# Side-chain substitutions in a nanobody against a PF06133 family protein

The target was a PF06133 family protein from Eubacteriales: MDVIEMARQLGKEIQKDERYLDFQKARKESEENEELQKMIADFNLKRIAISQEGGKADRDEDKMQQLNEELREAYDSVMNHPAMMDFNLAKEDMDMMLQRVSAIINASADGEDPDLADYQAGGCGAGGCSGCSGCH

The starting nanobody, numbered sequentially along its chain, was: ELQLVESGGGLVQAGGSLTVSCAASGFTLSDGTMHWSRQAPGKERELVATIARTGSTTYADTVKGRFTISRDNAKNTLYLQMNSLKPEDTAMYYCARLRSLYDLWLYWGQGTQVTVSG

Every structure and outcome here reflects a computed prediction of the interface, not a laboratory measurement.

## 1. L101W

L101, in the binder's CDR3, lay against target S30 and F87. Changing it to tryptophan made the predicted binding inferior to that of the starting design, which remained the current lead. The candidate could not be placed reliably on the target, so it is only a guess that the indole was too large for the site.

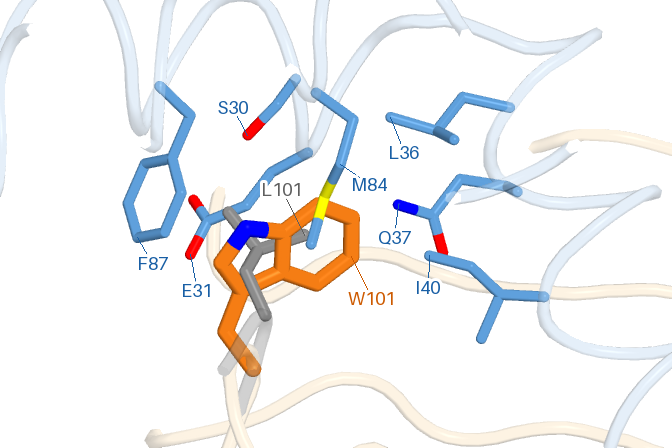
L101W is shown near target S30, M84 and F87, with the old side chain gray, the new one orange and target residues blue. In every panel, a dashed line is a polar contact in that particular model; some don't hold up in repeat predictions, and the text doesn't count them.

## 2. W105Q

W105 in CDR3 rested on target R47. The glutamine variant was predicted to be a far stronger binder and became the current lead.

Q105 still met R47, but contacts shifted elsewhere. Binder T33, E44 and R45 picked up target Q37, A49 and I48, respectively, while binder A52 left target E31 and binder R53 moved away from the like-charged target R27. The bulky indole had probably prevented a better seating that a slimmer, polar side chain allowed.

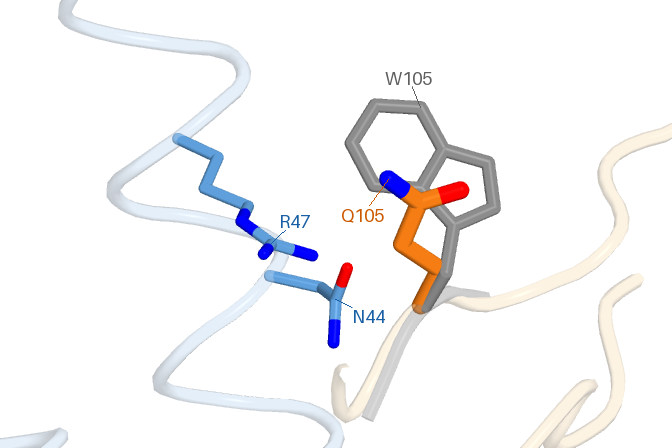
W105Q is shown with target N44 and R47.

## 3. Y102V

In the current lead, Y102 of CDR3 contacted target F87 and K91. Introducing valine was an improvement for predicted binding, and it was carried forward. V102 kept only the K91 contact in this model, so added packing did not explain the gain. This spot may accommodate a large aromatic ring poorly.

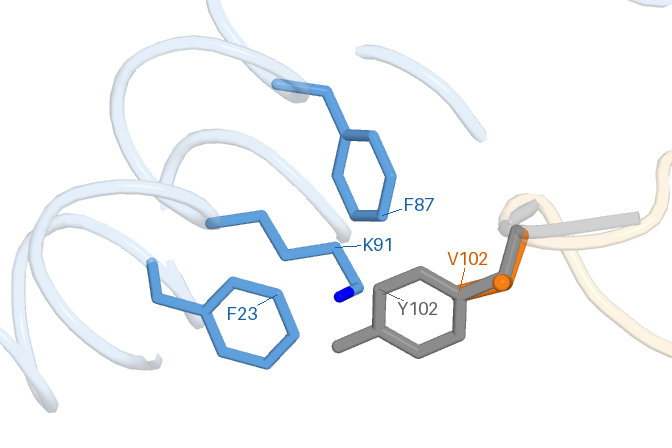
Y102V is shown with target F23, F87 and K91.

## 4. R53S and D103T

R53 in CDR2 now formed a salt bridge with target E32 but also sat near the positive target K28. D103 in CDR3 hydrogen-bonded through its backbone to target R47. With serine and threonine in their places, the computed result was a gain in binding, and this candidate became the current lead.

S53 only grazed E32, and T103 kept the backbone bond. Binder E44 gained a salt bridge to target K63, and binder L98 reached target E31. Relief of repulsion near K28 may have helped, but neither substitution was tested alone.

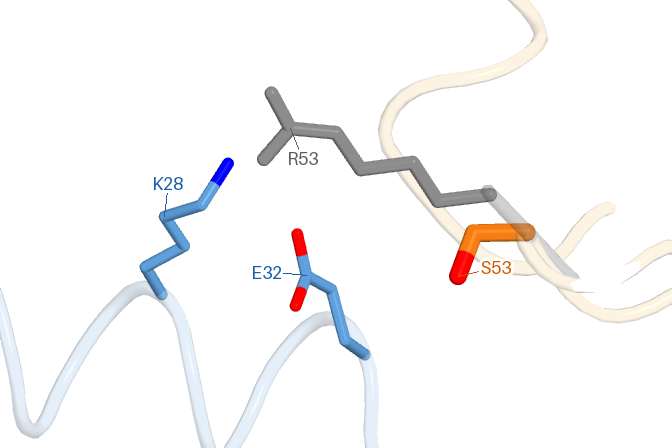
R53S is shown with target K28 and E32.

## 5. D31S and T54S

Binder D31, in CDR1, brushed target E32, while T54 in CDR2 hydrogen-bonded to target E34. Changing both to serine left expected binding on par with the current lead, and neither was kept. S31 remained marginal and S54 preserved the bond, although binder L98 lost target E31. A hydroxyl seemed sufficient at position 54.

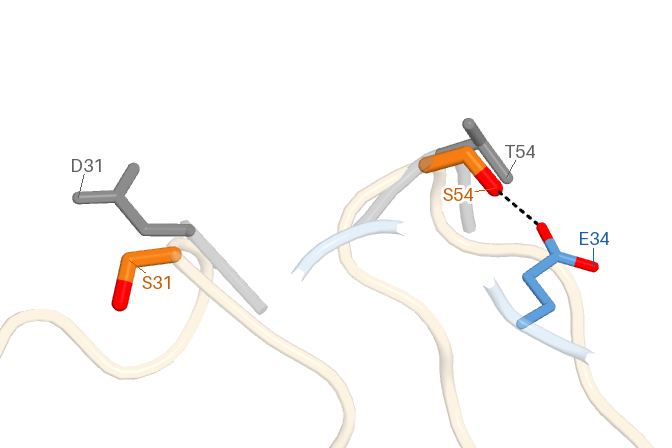
The T54S and D31S candidate is shown with target E34.

## 6. L98D

L98 in CDR3 was nestled against target E31 and I40. The aspartate variant was modelled as a far weaker binder and was dropped. No dependable pose emerged, but the likely trouble was a carboxylate placed between a hydrophobic isoleucine and another acid, giving up nonpolar packing and inviting repulsion.

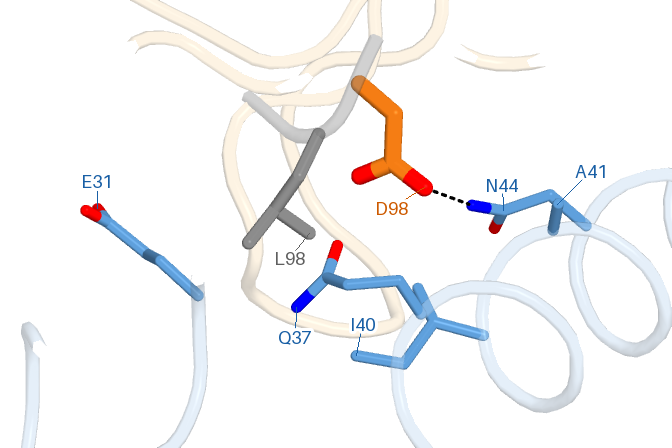
L98D is shown with target E31, Q37, I40, A41 and N44.

## 7. S53Y

S53 in CDR2 made only glancing contact with target E32. Introducing tyrosine was a neutral change for predicted binding, so serine stayed. The ring did settle against E32, but covering a charged, probably exposed side chain would offer little hydrophobic reward.

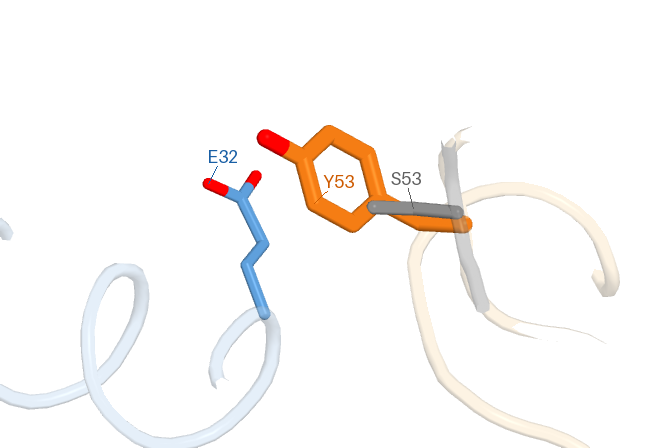
S53Y is shown with target E32.

## 8. L104W

L104 in CDR3 sat in a hydrophobic pocket formed by target I40, F43, Y75, V78 and M84, with its backbone bonded to target N44 and R47. For tryptophan, the computed result was a loss of binding relative to the current lead, which was retained.

W104 reached target M79 but gave up I40 and the bond to R47. Binder T103 also lost its R47 bond, and binder L98 left target E31. The larger ring probably fitted only by displacing the loop.

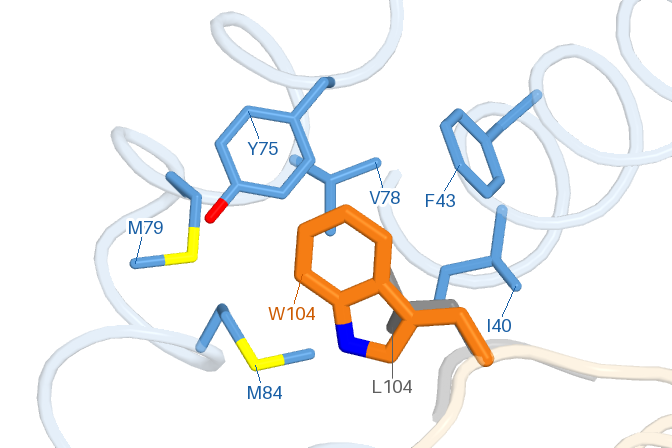
L104W is shown among target I40, F43, Y75, V78, M79 and M84.

## 9. T103H and L104Y

Binder T103 and L104 both made backbone bonds to target R47, with the leucine filling the hydrophobic pocket. Substituting histidine and tyrosine made the predicted binding far inferior, and the pair was discarded.

H103 scarcely reached R47. Y104, like tryptophan, traded target I40 for M79 and lost its R47 bond. Binder L106 gained a backbone bond to target N44, but binder H35, E44 and L101 lost target A41, K63 and E31, respectively. An oversized ring carrying a hydroxyl into a nonpolar pocket was a plausible cause, though the histidine may have contributed.

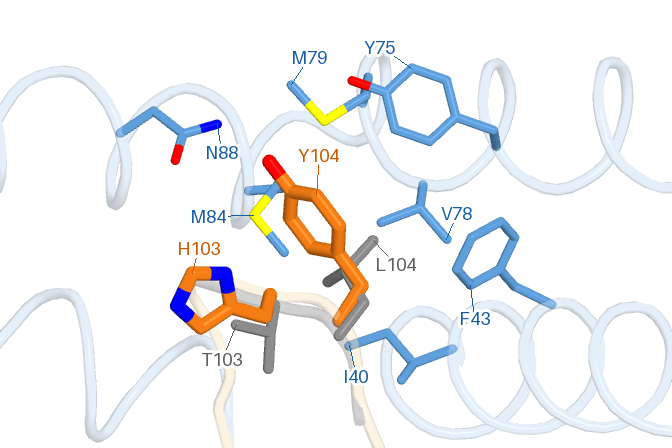
L104Y and T103H are shown with target residues including I40, F43, Y75, M79 and N88.

## 10. L98F

Binder L98 spanned target E31 and I40. The phenylalanine variant was a weaker binder in the prediction, so leucine was retained. F98 held both contacts and added target Q37, but binder H35 lost target A41 and binder A52 lost target E34. The rigid ring may have gained its local contact by pushing neighbouring parts of the interface apart.

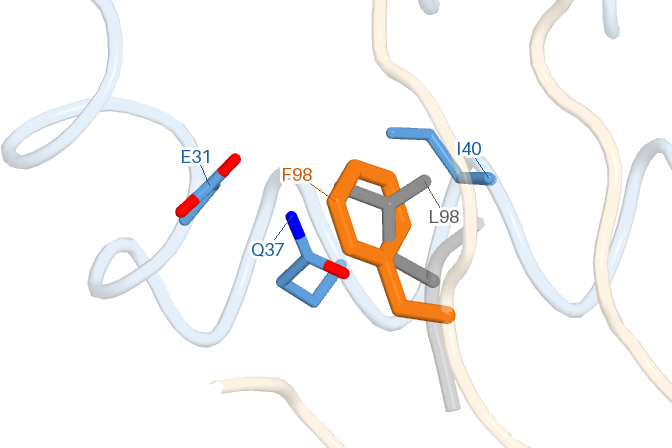
L98F is shown with target E31, Q37 and I40.

## 11. Q105D

In the current lead, binder Q105 only skimmed target N44 and R47. Introducing aspartate was neutral for computed binding and was not adopted. D105 formed a salt bridge with R47, while binder L98 and L101 both lost target E31. Those losses, or the cost of desolvating the charges, may have cancelled the benefit of the ion pair.

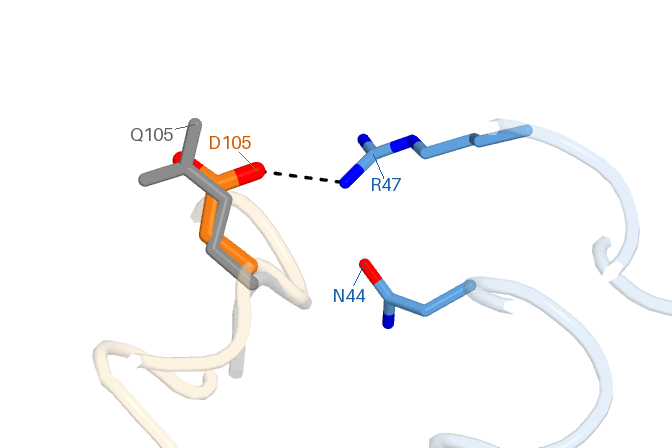
Q105D is shown with target N44 and R47.

## 12. A52L

A52 in CDR2 lay against target E34. Leucine left predicted binding on par with the current lead, which stood.

L52 touched both E34 and target Q37. Binder T33 gained a hydrogen bond to Q37, and binder T54 and T58 met target E32 and E34, respectively. In CDR3, however, L98 lost target E31, and T103 and L104 lost their backbone bonds to target R47. Closer contact on one side apparently came at the other's expense.

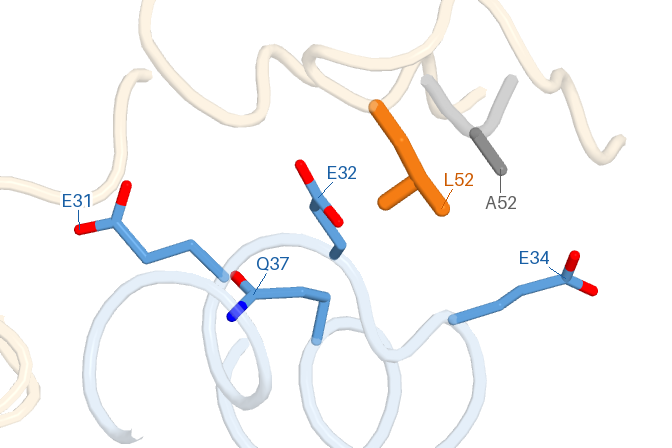
A52L is shown with target E31, E32, E34 and Q37.

## 13. S56K

S56 in CDR2 hydrogen-bonded to target E34. The lysine variant was modelled as an about equally effective binder and was not kept. K56 leaned on E34 without a hydrogen bond or salt bridge. The serine's bond therefore seemed replaceable, and an opposite charge nearby brought no evident advantage.

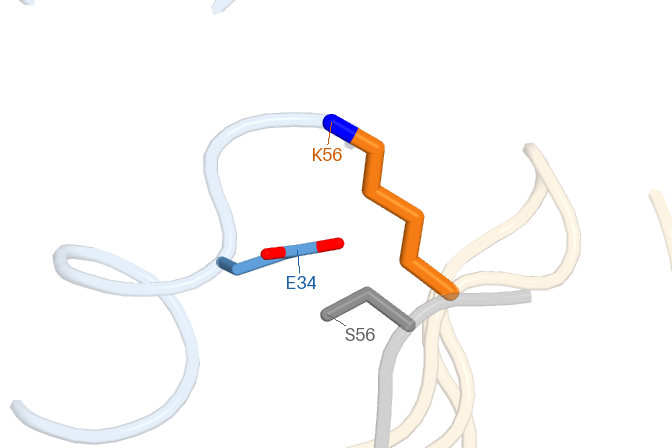
S56K is shown with target E34.

## 14. V102E and T103S

In the current lead, binder V102 touched target F87 and K91, and the backbone of binder T103 bonded to target R47. With glutamate and serine there, the result for predicted binding was parity, and the lead was unchanged.

E102 kept both contacts without forming a salt bridge to K91, while S103 had no consistent partner. Binder L104 lost its R47 bond and binder L98 lost target E31, but binder L106 gained a backbone bond to target N44. Position 102 apparently tolerated a charged side chain, at least in this pairing.

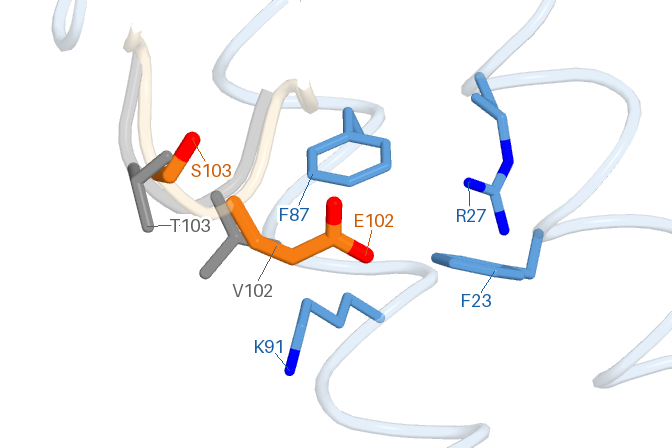
V102E and T103S are shown with target F23, R27, F87 and K91.

## 15. L98I

Binder L98, resting on target E31 and I40, was exchanged for its isomer. Isoleucine was a neutral change for expected binding, so leucine stayed. I98 kept both contacts and added target Q37. Binder T33 gained a backbone-to-backbone bond with E31, while binder L101 lost touch with that residue. Taken with aspartate and phenylalanine, this suggested a preference for a medium-sized aliphatic side chain.

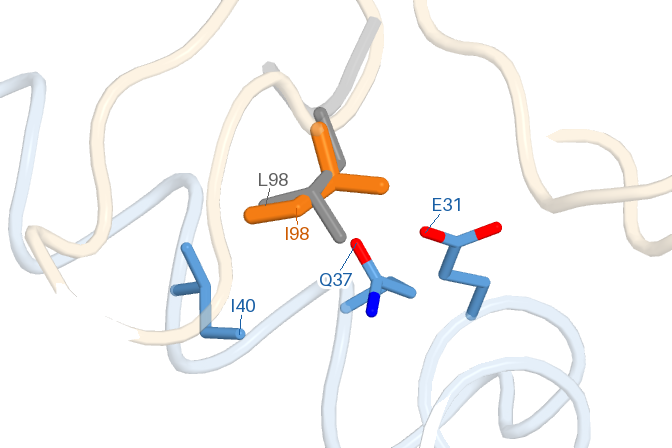
L98I is shown with target E31, Q37 and I40.

## 16. T58I and V102Y

T58 in CDR2 had no stable target contact, and binder V102 lay against target F87 and K91. With isoleucine at 58 and tyrosine restored at 102, the computed result was a loss of binding, and neither was carried forward.

I58 reached target E34 as binder A52 lost it, and Y102 touched the same residues as valine. The loss agreed with the earlier preference for valine over tyrosine, although an effect of T58I could not be excluded.

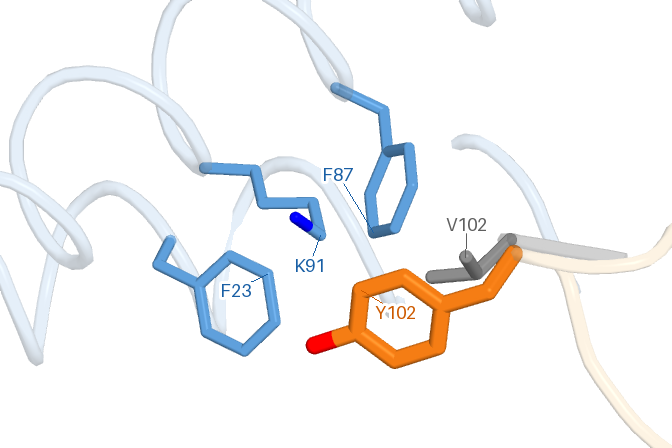
V102Y is shown with target F23, F87 and K91.

## 17. V102D and L104T

Binder V102 contacted target F87 and K91, while binder L104 occupied the pocket around target F43, Y75 and V78. Aspartate and threonine made the predicted binding far inferior to that of the current lead, which was kept.

The pose was too uncertain to assign contacts. A short, polar threonine would probably underfill the pocket, and the tolerance of glutamate at 102 pointed toward L104T as the larger problem. The two effects were not separated, however.

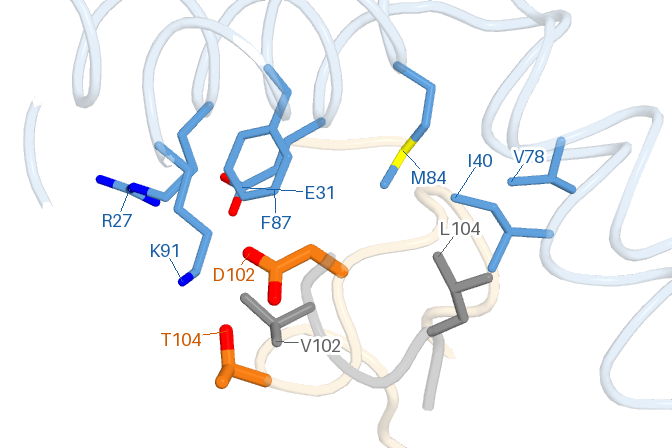
L104T and V102D are laid onto the earlier design's pose, with target residues including I40, V78, M84, F87 and K91.

## 18. A52R

Binder A52 touched target E34 from CDR2. The arginine variant was predicted to be a weaker binder and was set aside.

R52 made a salt bridge with E34, and binder T33, S53 and L106 gained hydrogen bonds to target E31, E32 and N44, respectively. Yet binder H35, L98 and T103 lost their interactions with target A41, E31 and R47. Since leucine had been tolerated here, arginine's greater length or the cost of burying its charge may have outweighed the new bonds.

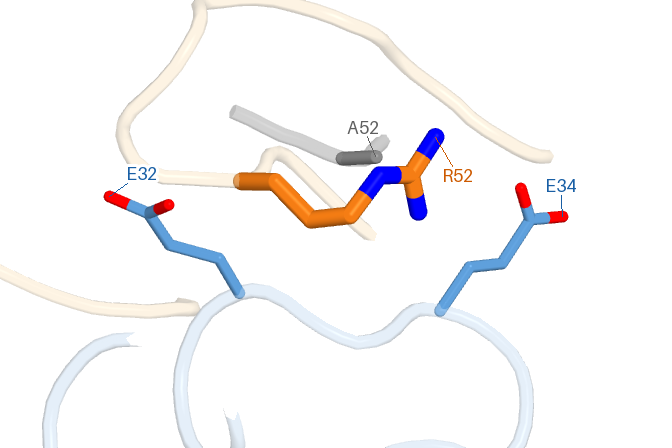
A52R is shown with target E32 and E34.

## What the predictions favored

The best design was candidate 4, which carried R53S, Y102V, D103T and W105Q. Its interface was modelled with confidence, and it was predicted to bind far better than the start.

Its sequence was: ELQLVESGGGLVQAGGSLTVSCAASGFTLSDGTMHWSRQAPGKERELVATIASTGSTTYADTVKGRFTISRDNAKNTLYLQMNSLKPEDTAMYYCARLRSLVTLQLYWGQGTQVTVSG

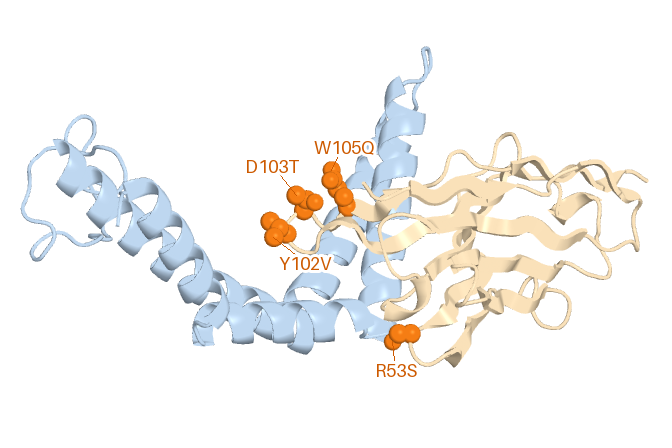
The whole final complex is shown with the target pale blue, the binder pale orange and the side chains that differ from the start as orange spheres.

The predictions favored an interface carried by medium-sized aliphatic side chains in CDR3. That meant leucine at 104 for the pocket of target I40, F43, Y75, V78 and M84, leucine or isoleucine at 98 against target I40, and leucine at 101 beside target F87. The loop's backbone bonded to target N44 and R47, while framework R45 and W108 of the binder covered target L45 and I48.

Around that core, the binder did best with a modest polar residue at 105, either glutamine or aspartate, and with valine rather than tyrosine at 102. CDR2, facing target E32 and E34, was more permissive: small residues sufficed, and added positive charge brought no predicted gain.

The main things to avoid were aromatic rings at binder positions 98, 101, 102, 104 and 105, an acid at 98, and probably a small polar residue at 104. Extra contacts, even salt bridges, tended not to improve predicted binding when they came at the expense of the existing fit.